# Design review: a nanobody against a Rad60/SUMO-like domain

The target was a Rad60/SUMO-like domain-containing protein from Malvaceae, possibly a single domain of it.

Target sequence: MTKIKGLSRVKEEDPIVVKVQGQTQANTLNYWMGRNTPLRFLMLDYCERTGAVFEYTRFHVDGLRISSTKTPHDLEMEDGDIIDANSNQSGG

Starting nanobody: QVQLQESGGGLVQAGGSLRLSCAASGNTSSISRTGWYRQAPGKERELVASITSGGSTSYADSVKGRFTISRDNAKNTVYLQMNSLKPEDTAVYYCAAGEPPPGLSPSSGLYQIYYWGQGTQVTVSS

Structure prediction before any mutation:
């Protein structure tokens, strides 16, 4: 029964905090996130709130670019882990 | 605009208990998850427990069986009951609140954290 209507129930038992760190402190956001939630949701919300363009924003954990289809579980992320967000925009 | 006010911290002997309160005021209807974090000197802030507006709870492994998070919807207050306290529980405890991004439900498991309290010190002596 792993792929039907019961999706997401297990994720609520063990969320982590993920910090998304942009080029400025104004572009640093914190999320509670289930370990099996695709990072696409976090990336899209981050871009929407910061005004970044999703297609031109890259996300990295420990310097490695991450795919939006991955989950914190897939990347072995832990509570407090940091995702770096960089766009093709020169800062002031 | 939401304000969070922690209370209930203090000094307690090992094996003792404390109850922390996180009272929310202002435009609180958007809050769908409230959580407790702690930060010991020289360490990063870590999740302790959280609870959704629907009552779903989550706990760090280090506190399971000892800490209980609960909520009183009428008072817009979330509580952390801390039992069997150990010296390693010594930290500043912070309350935080968040909501799912637009278009996502709480079942998605994603909450943007909007508000943080100022913290309350808990010190557990041996």
């Amino acid at each position: 029964m792993t792929k039907i209507k019961g999706l997401s129930r297990v994720k609520e038992e063990d969320p982590i905090v993920v910090k998304v760190q942009g080029q400025t402190q104004a572009n640093t956001l914190n999320y509670w996130m289930g370990r099996n939630t695709p990072l696409r949701f976090l990336m899209l919300d981050y871009c929407e709130r910061t005004g970044a363009v999703f297609e031109y924003t890259r996300f990295h954990v420990d310097g490695l670019r991450i795919s939006s289809t991955k989950t914190p579980h897939d990347l072995e992320m832990e509570d407090g882990d940091i995702i770096d967000a960089n766009s093709n925009q020169s800062g002031g | 605009q939401v304000q969070l006010q922690e209370s209930g911290g203090g000094l307690v002997q090992a094996g003792g208990s404390l109850r922390l309160s996180c009272a929310a005021s202002g435009n609180t209807s958007s809050i769908s998850r409230t959580g407790w974090y702690r930060q010991a000197p020289g360490k990063e802030r870590e999740l302790v427990a959280s609870i959704t507006s629907g009552g779903s709870t989550s706990y760090a492994d280090s506190v399971k069986g000892r800490f209980t998070i609960s909520r009183d919807n009428a008072k817009n207050t979330v509580y952390l009951q801390m039992n069997s306290l150990k010296p390693e529980d010594t930290a500043v405890y912070y309350c935080a609140a968040g909501e799912p991004p637009p278009g996502l439900s709480p079942s998605s498991g994603l909450y943007q954290i909007y508000y943080w309290g100022q913290g309350t010190q808990v010190t557990v002596s041996s």

The site on the target spanned strands (Val17 and Leu29 through Met33), a helical face (Phe41, Leu42, Asp45 and Arg49) and loop residues including Pro15, Gly34 and Thr37. The binder met it mainly through CDR3, its third complementarity-determining loop. All structures and binding outcomes were computed from models rather than measured.

## Trial 1: S107R+I113V

In the starting design, the first parent, CDR3 residue Ser107 had no stable contact. Binder Ile113 lay against target Val17, Asn30, Tyr31 and Trp32 and shared a backbone hydrogen bond with Asn30. The predicted effect of S107R+I113V on binding was strongly negative. No reliable complex emerged. The shorter valine may have covered the strands less well, but neither edit was tested alone.

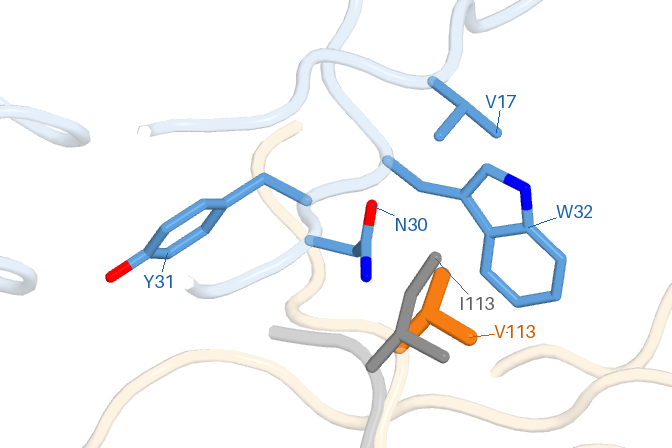
I113V beside target Val17, Asn30, Tyr31 and Trp32, with the old side chain gray, the new one orange and target residues blue. These views use one predicted model apiece and draw its polar contacts as dashes; some don't hold up in repeat predictions, and the text doesn't count them.

## Trial 2: S58E+S107D

Ser58, in CDR2, rested on target Pro15, while binder Ser107 lacked a steady partner. S58E+S107D was modelled as highly unfavorable against this target. The binder could not be placed with confidence. Added negative charge might have been repelled by the acidic target residues preceding Pro15.

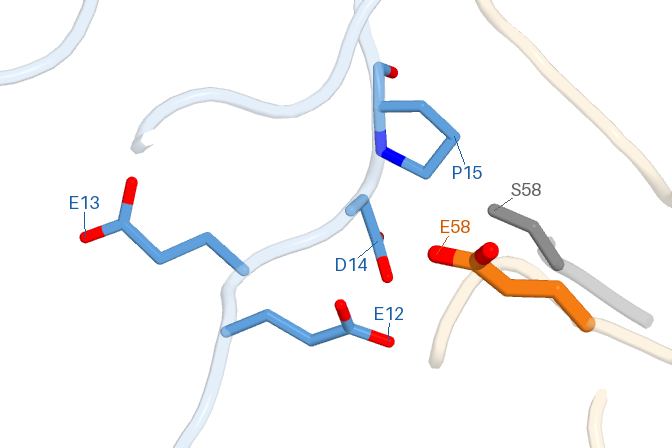
S58E beside target Glu12, Glu13, Asp14 and Pro15.

## Trial 3: L110D

Leu110, in CDR3, nestled among target Tyr31, Met33, Phe41 and Leu42. Compared with L110D, the parent was predicted to be much the better binder. The variant's contacts were unresolved. Aspartate probably paid heavily for shedding water in this hydrophobic patch between strand and helix, while offering little of leucine's nonpolar surface.

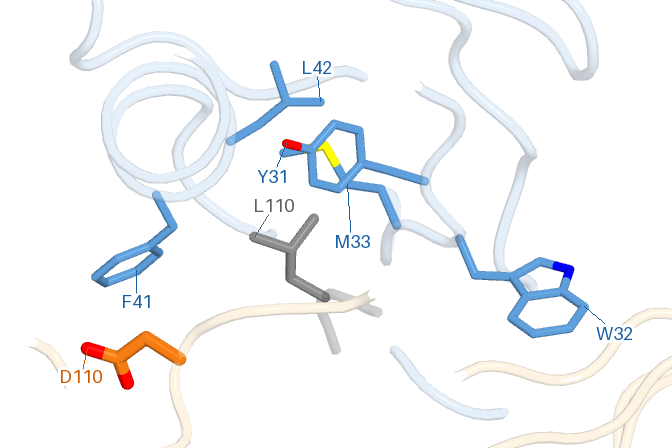
L110D laid onto the parent's pose, among target Tyr31, Met33, Phe41 and Leu42.

## Trial 4: S56E+L110P

Ser56, in CDR2, grazed target Glu12, and binder Leu110 occupied the hydrophobic patch. With S56E+L110P present, the binder's hold was expected to loosen greatly. No dependable arrangement was found. Proline could have reduced packing and bent the loop, and glutamate could have repelled target Glu12.

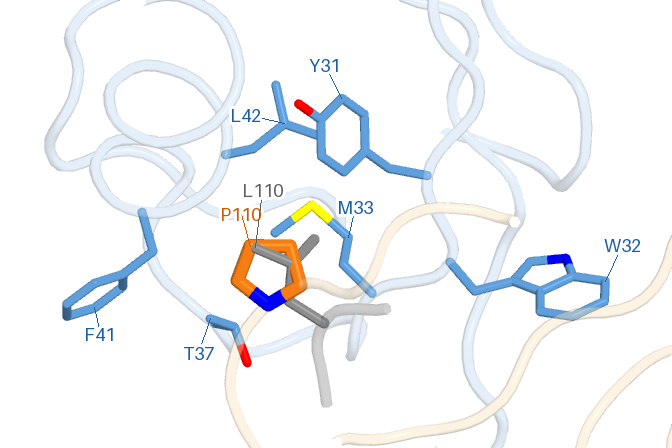
L110P among target Tyr31, Met33, Phe41 and Leu42.

## Trial 5: Y111G

Tyr111, in CDR3, leaned against target Trp32, and their backbones were hydrogen-bonded. Y111G was computed to be very unfavorable for binding. The complex became uncertain. Glycine can form the same backbone bond, so the likely costs were the missing ring and greater flexibility where the loop paired with the target strand.

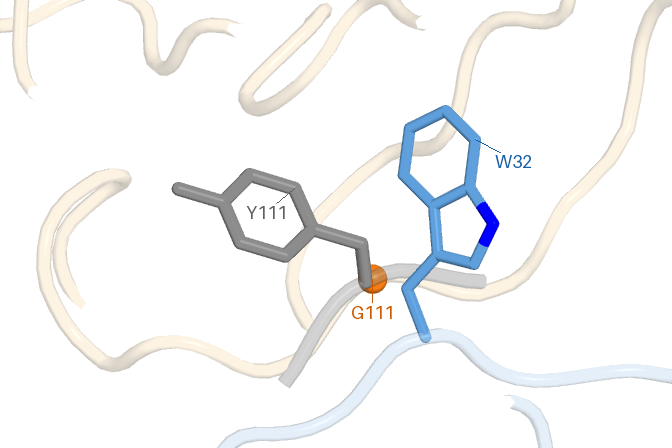
Y111G beside target Trp32.

## Trial 6: S50Q+A96F

Ser50, in CDR2, brushed target Pro15, and Ala96, at the base of CDR3, touched target Trp32. The S50Q+A96F variant was predicted to bind less avidly than the parent. Its placement was unreliable. Both edits added bulk, so either may have crowded the space around target Trp32.

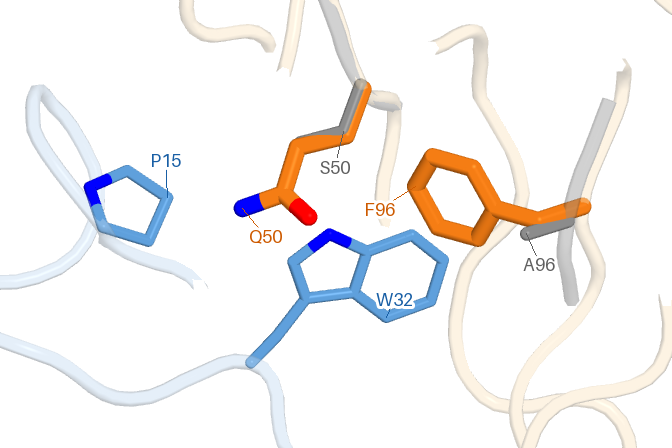
S50Q+A96F laid onto the parent's pose, beside target Pro15 and Trp32.

## Trial 7: R33F

Arg33, in CDR1, lay against target Trp32. The modelled effect of R33F on binding was strongly negative. No trustworthy contacts could be read. Although aromatic rings often pack well together, a rigid phenyl group may have fitted this space poorly compared with arginine's flexible chain.

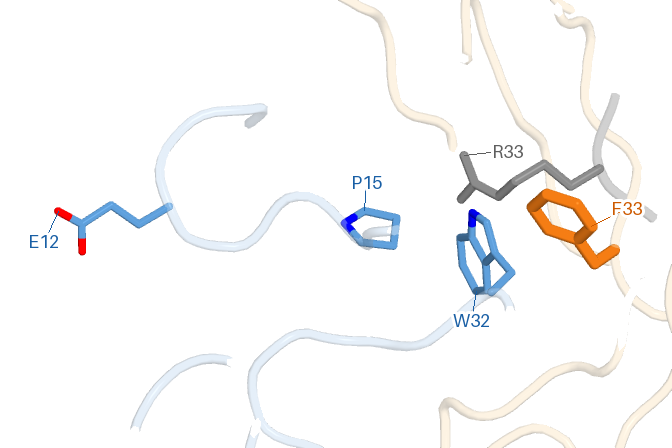
R33F beside target Glu12, Pro15 and Trp32.

## Trial 8: R33A+Q112A

Binder Arg33 contacted target Trp32, while Gln112, in CDR3, rested against target Tyr31 and Arg49. For R33A+Q112A, the prediction was unfavorable. The binder's position was left in doubt. Trimming both side chains to methyl groups presumably removed useful packing, though each edit's share was unknown.

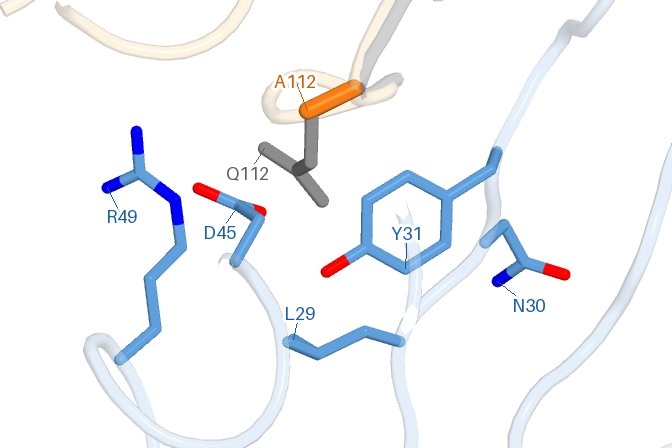
Q112A beside target Tyr31, Asp45 and Arg49.

## Trial 9: S56A+S107G

Binder Ser56 only skimmed target Glu12, and binder Ser107 made no lasting contact. Against S56A+S107G, the parent was expected to remain the better binder. No convincing complex formed in the model, and the sparse original contacts did not explain the loss.

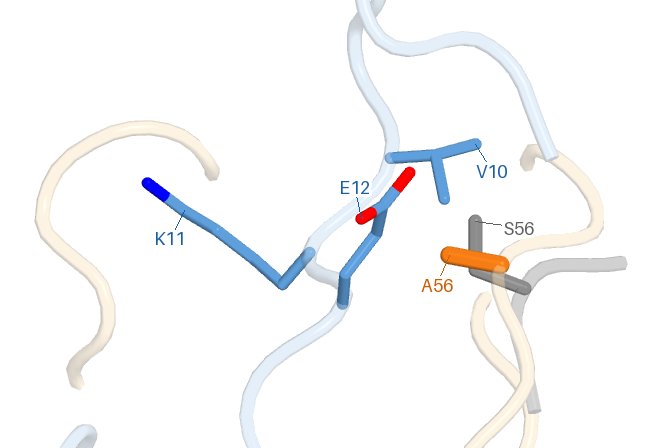
S56A near target Val10, Lys11 and Glu12.

## Trial 10: S56R+S107R

The same binder serines, one near target Glu12 and one without a regular partner, became arginines. With S56R+S107R in place, the binder's hold was predicted to loosen. The geometry was too uncertain to show any salt bridge to target Glu12. Since smaller and larger replacements both lost ground, one or both serines may have supported loop shape.

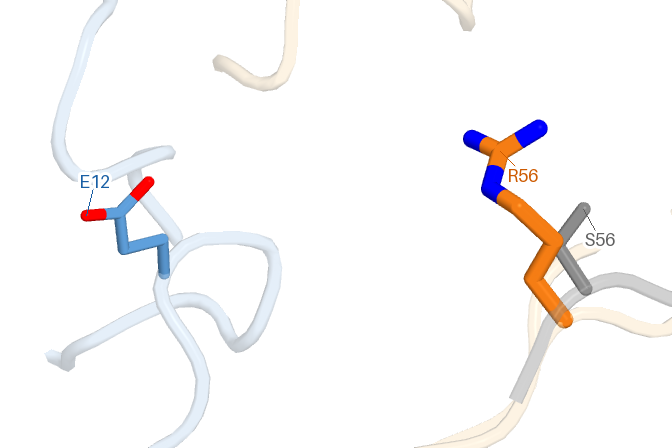
S56R near target Glu12.

## Trial 11: Y59R+A96G

Tyr59, in CDR2, lightly touched target Asp14, and binder Ala96 met target Trp32. Y59R+A96G was modelled as unfavorable for binding. New contacts could not be assigned. Glycine may have given up a small packing contact or loosened the base of CDR3, but the arginine could also have been responsible.

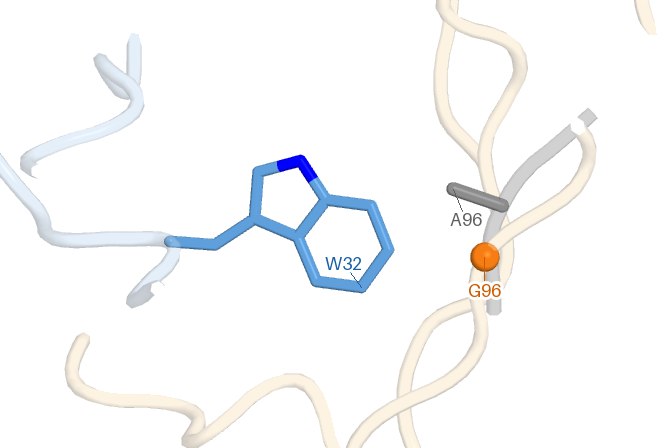
A96G beside target Trp32.

## Trial 12: S58D+L110S

Binder Ser58 sat against target Pro15, and binder Leu110 against target Tyr31, Met33, Phe41 and Leu42. The S58D+L110S variant was expected to bind far less avidly than the parent. It had no well-defined bound position. Loss of hydrophobic packing would fit all the Leu110 replacements, although aspartate near the target's acidic loop may have contributed.

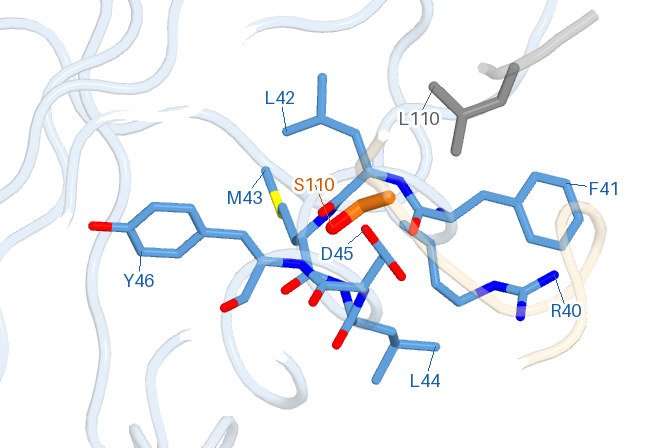
L110S laid onto the parent's pose, near target Phe41, Leu42 and Asp45.

## Trial 13: Y114M

Tyr114, in CDR3, lay against target Arg49 and hydrogen-bonded to it. The predicted effect of Y114M on binding was positive, and the variant became the parent. Met114 only grazed target Arg49, while binder Ser58 gained a hydrogen bond to target Asp14. The reduced local contact did not explain the gain. Possibly the more flexible methionine let the binder settle differently.

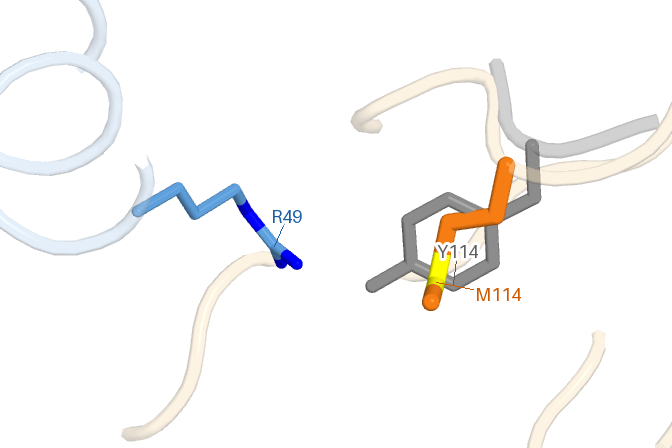
Y114M beside target Arg49.

## Trial 14: G109E

Gly109, in CDR3, shared a backbone hydrogen bond with target Gly34. G109E had essentially no computed effect on binding and was not carried forward. Glu109 kept that bond and added no contact, suggesting that the position had room for a side chain but gave the carboxylate no partner.

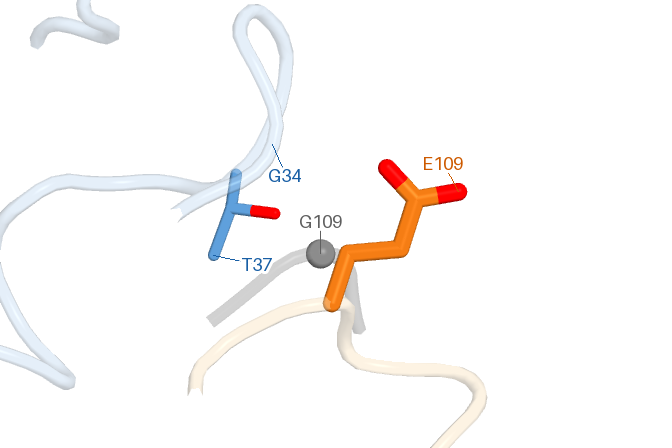
G109E beside target Gly34 and Thr37.

## Trial 15: R33Q+I113M

Binder Arg33 touched target Trp32, and binder Ile113 covered target Val17 and Asn30 through Trp32. Set against R33Q+I113M, the parent was predicted to be the better binder by far. No credible interface emerged. Like valine earlier, methionine may have matched the strand surface less well than isoleucine, but the glutamine's effect could not be separated.

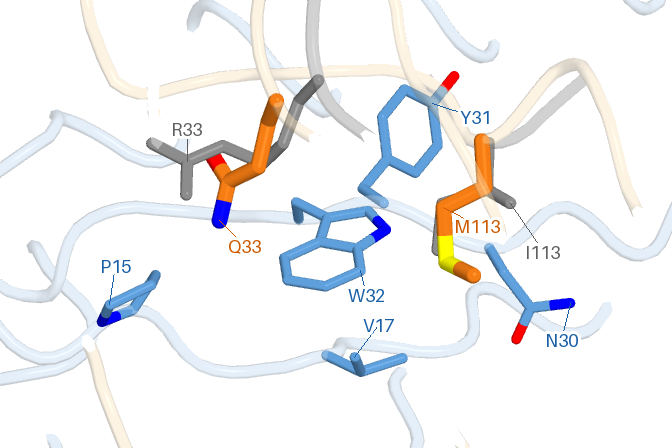
R33Q+I113M beside target Val17, Asn30, Tyr31 and Trp32.

## Trial 16: P101S+G109L

In CDR3, Pro101 rested on target Asp45, and Gly109 bonded to the backbone of target Gly34. With P101S+G109L present, the modelled hold on the target loosened sharply. The bound arrangement was unresolved. Because binder position 109 had accepted glutamate, losing proline's packing and rigidity was a plausible cause, though a poor fit for leucine remained possible.

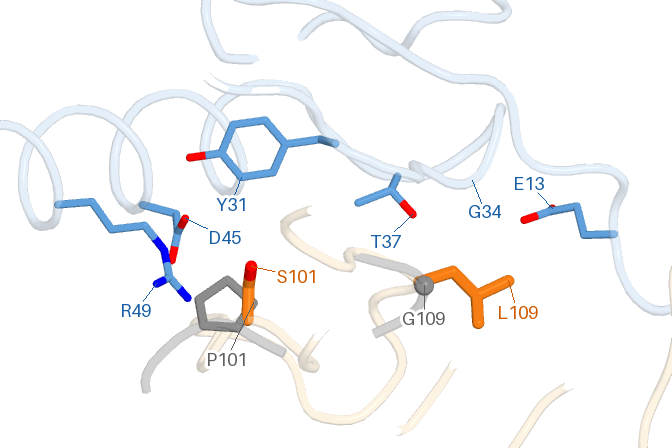
P101S+G109L beside target Gly34, Thr37, Asp45 and Arg49.

## Trial 17: R33L+S108Y

Binder Arg33 lay on target Trp32, and Ser108, in CDR3, made a backbone hydrogen bond to target Thr37. R33L+S108Y was predicted to be favorable for binding, and both edits joined Y114M in the parent.

Leu33 still contacted target Trp32, while Tyr108 kept the backbone bond and also packed against target Phe41. Elsewhere, binder Tyr37 lost its packing and hydrogen bond with target Trp32, and binder Ser58 lost its bond to target Asp14. Tyrosine may have extended the hydrophobic interface, and leucine may have supplied nonpolar contact without phenylalanine's broad ring. Neither edit could be credited alone.

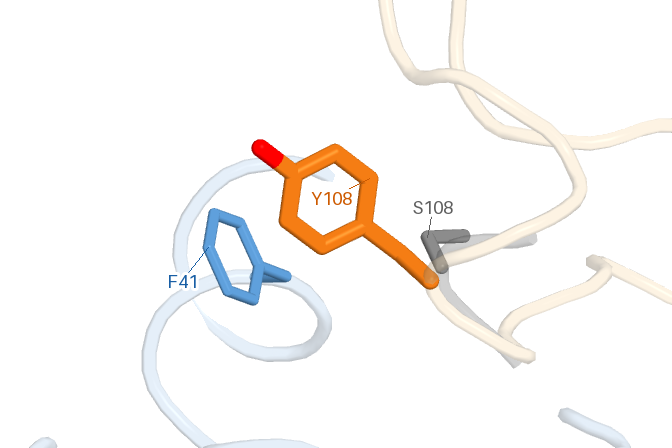
S108Y beside target Phe41.

## Trial 18: P100L+G109H

In CDR3, Pro100 brushed target Arg49, and Gly109 held its backbone bond to target Gly34. The P100L+G109H variant was predicted to bind more avidly than the parent, and both edits were kept.

Leu100 still made only glancing contact with target Arg49. His109 retained the bond to target Gly34 and added a backbone hydrogen bond to target Thr37. The loop may have seated better, through either the histidine or release of the proline's constraint.

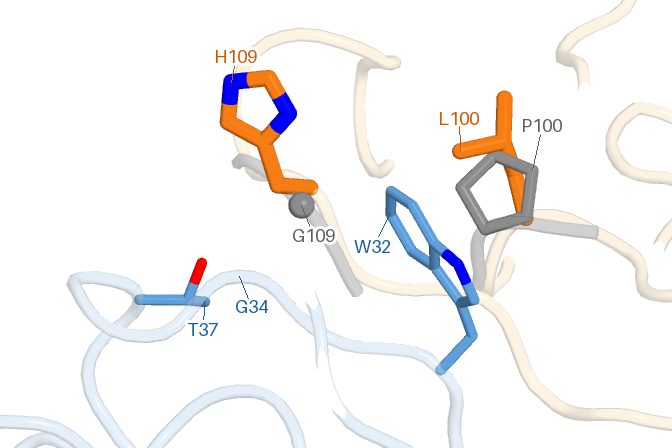
P100L+G109H with target Trp32, Gly34 and Thr37.

## The best design

The best design carried R33L+P100L+S108Y+G109H+Y114M. It was predicted to bind far better than the starting nanobody, with a confidently modelled interface.

Final sequence: QVQLQESGGGLVQAGGSLRLSCAASGNTSSISLTGWYRQAPGKERELVASITSGGSTSYADSVKGRFTISRDNAKNTVYLQMNSLKPEDTAVYYCAAGELPPGLSPSYHLYQIMYWGQGTQVTVSS

In this complex, binder Ser50 touched and hydrogen-bonded to target Trp32. Framework residues Tyr37 and Leu47 met target Val17, with Leu47 also contacting target Pro15 and Asp79. Binder Asp61 and Lys64 formed salt bridges with target Lys11 and Asp14, respectively, although each also lay near a like charge.

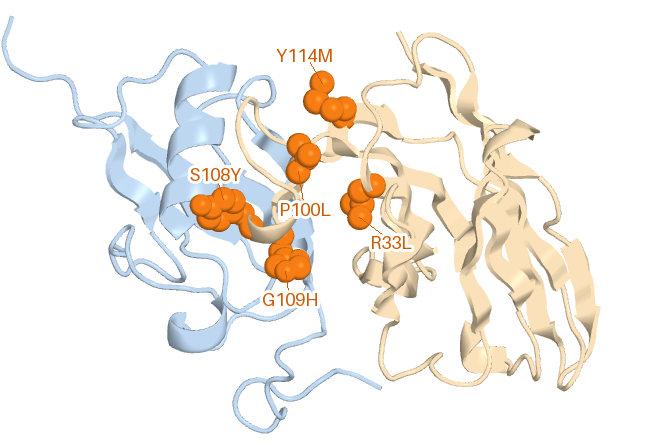
The final complex, with the target pale blue, the binder pale orange and side chains that differ from the start as orange spheres.

## What this target wants from a binder

The predictions favored a CDR3 whose backbone paired with target Gly34, Trp32 and Asn30 through binder positions 109, 111 and 113. Single edits gave the clearest support to hydrophobic Leu110, in the patch formed by target Tyr31, Met33, Phe41 and Leu42, and to aromatic Tyr111 against target Trp32. Paired edits suggested also keeping binder Ala96, Pro101, Gln112 and Ile113 for their packing.

Around that core, the predictions favored methionine over tyrosine at binder position 114, aliphatic Leu33 together with aromatic Tyr108 reaching target Phe41, and Leu100 together with His109.

On the binder, they disfavored aspartate at 110, glycine at 111 and phenylalanine at 33. With less certainty, because the edits came in pairs, they also argued against serine or proline at 110, acidic residues at 58, and treating Ser56 and Ser107 as free to change simply because they made little contact.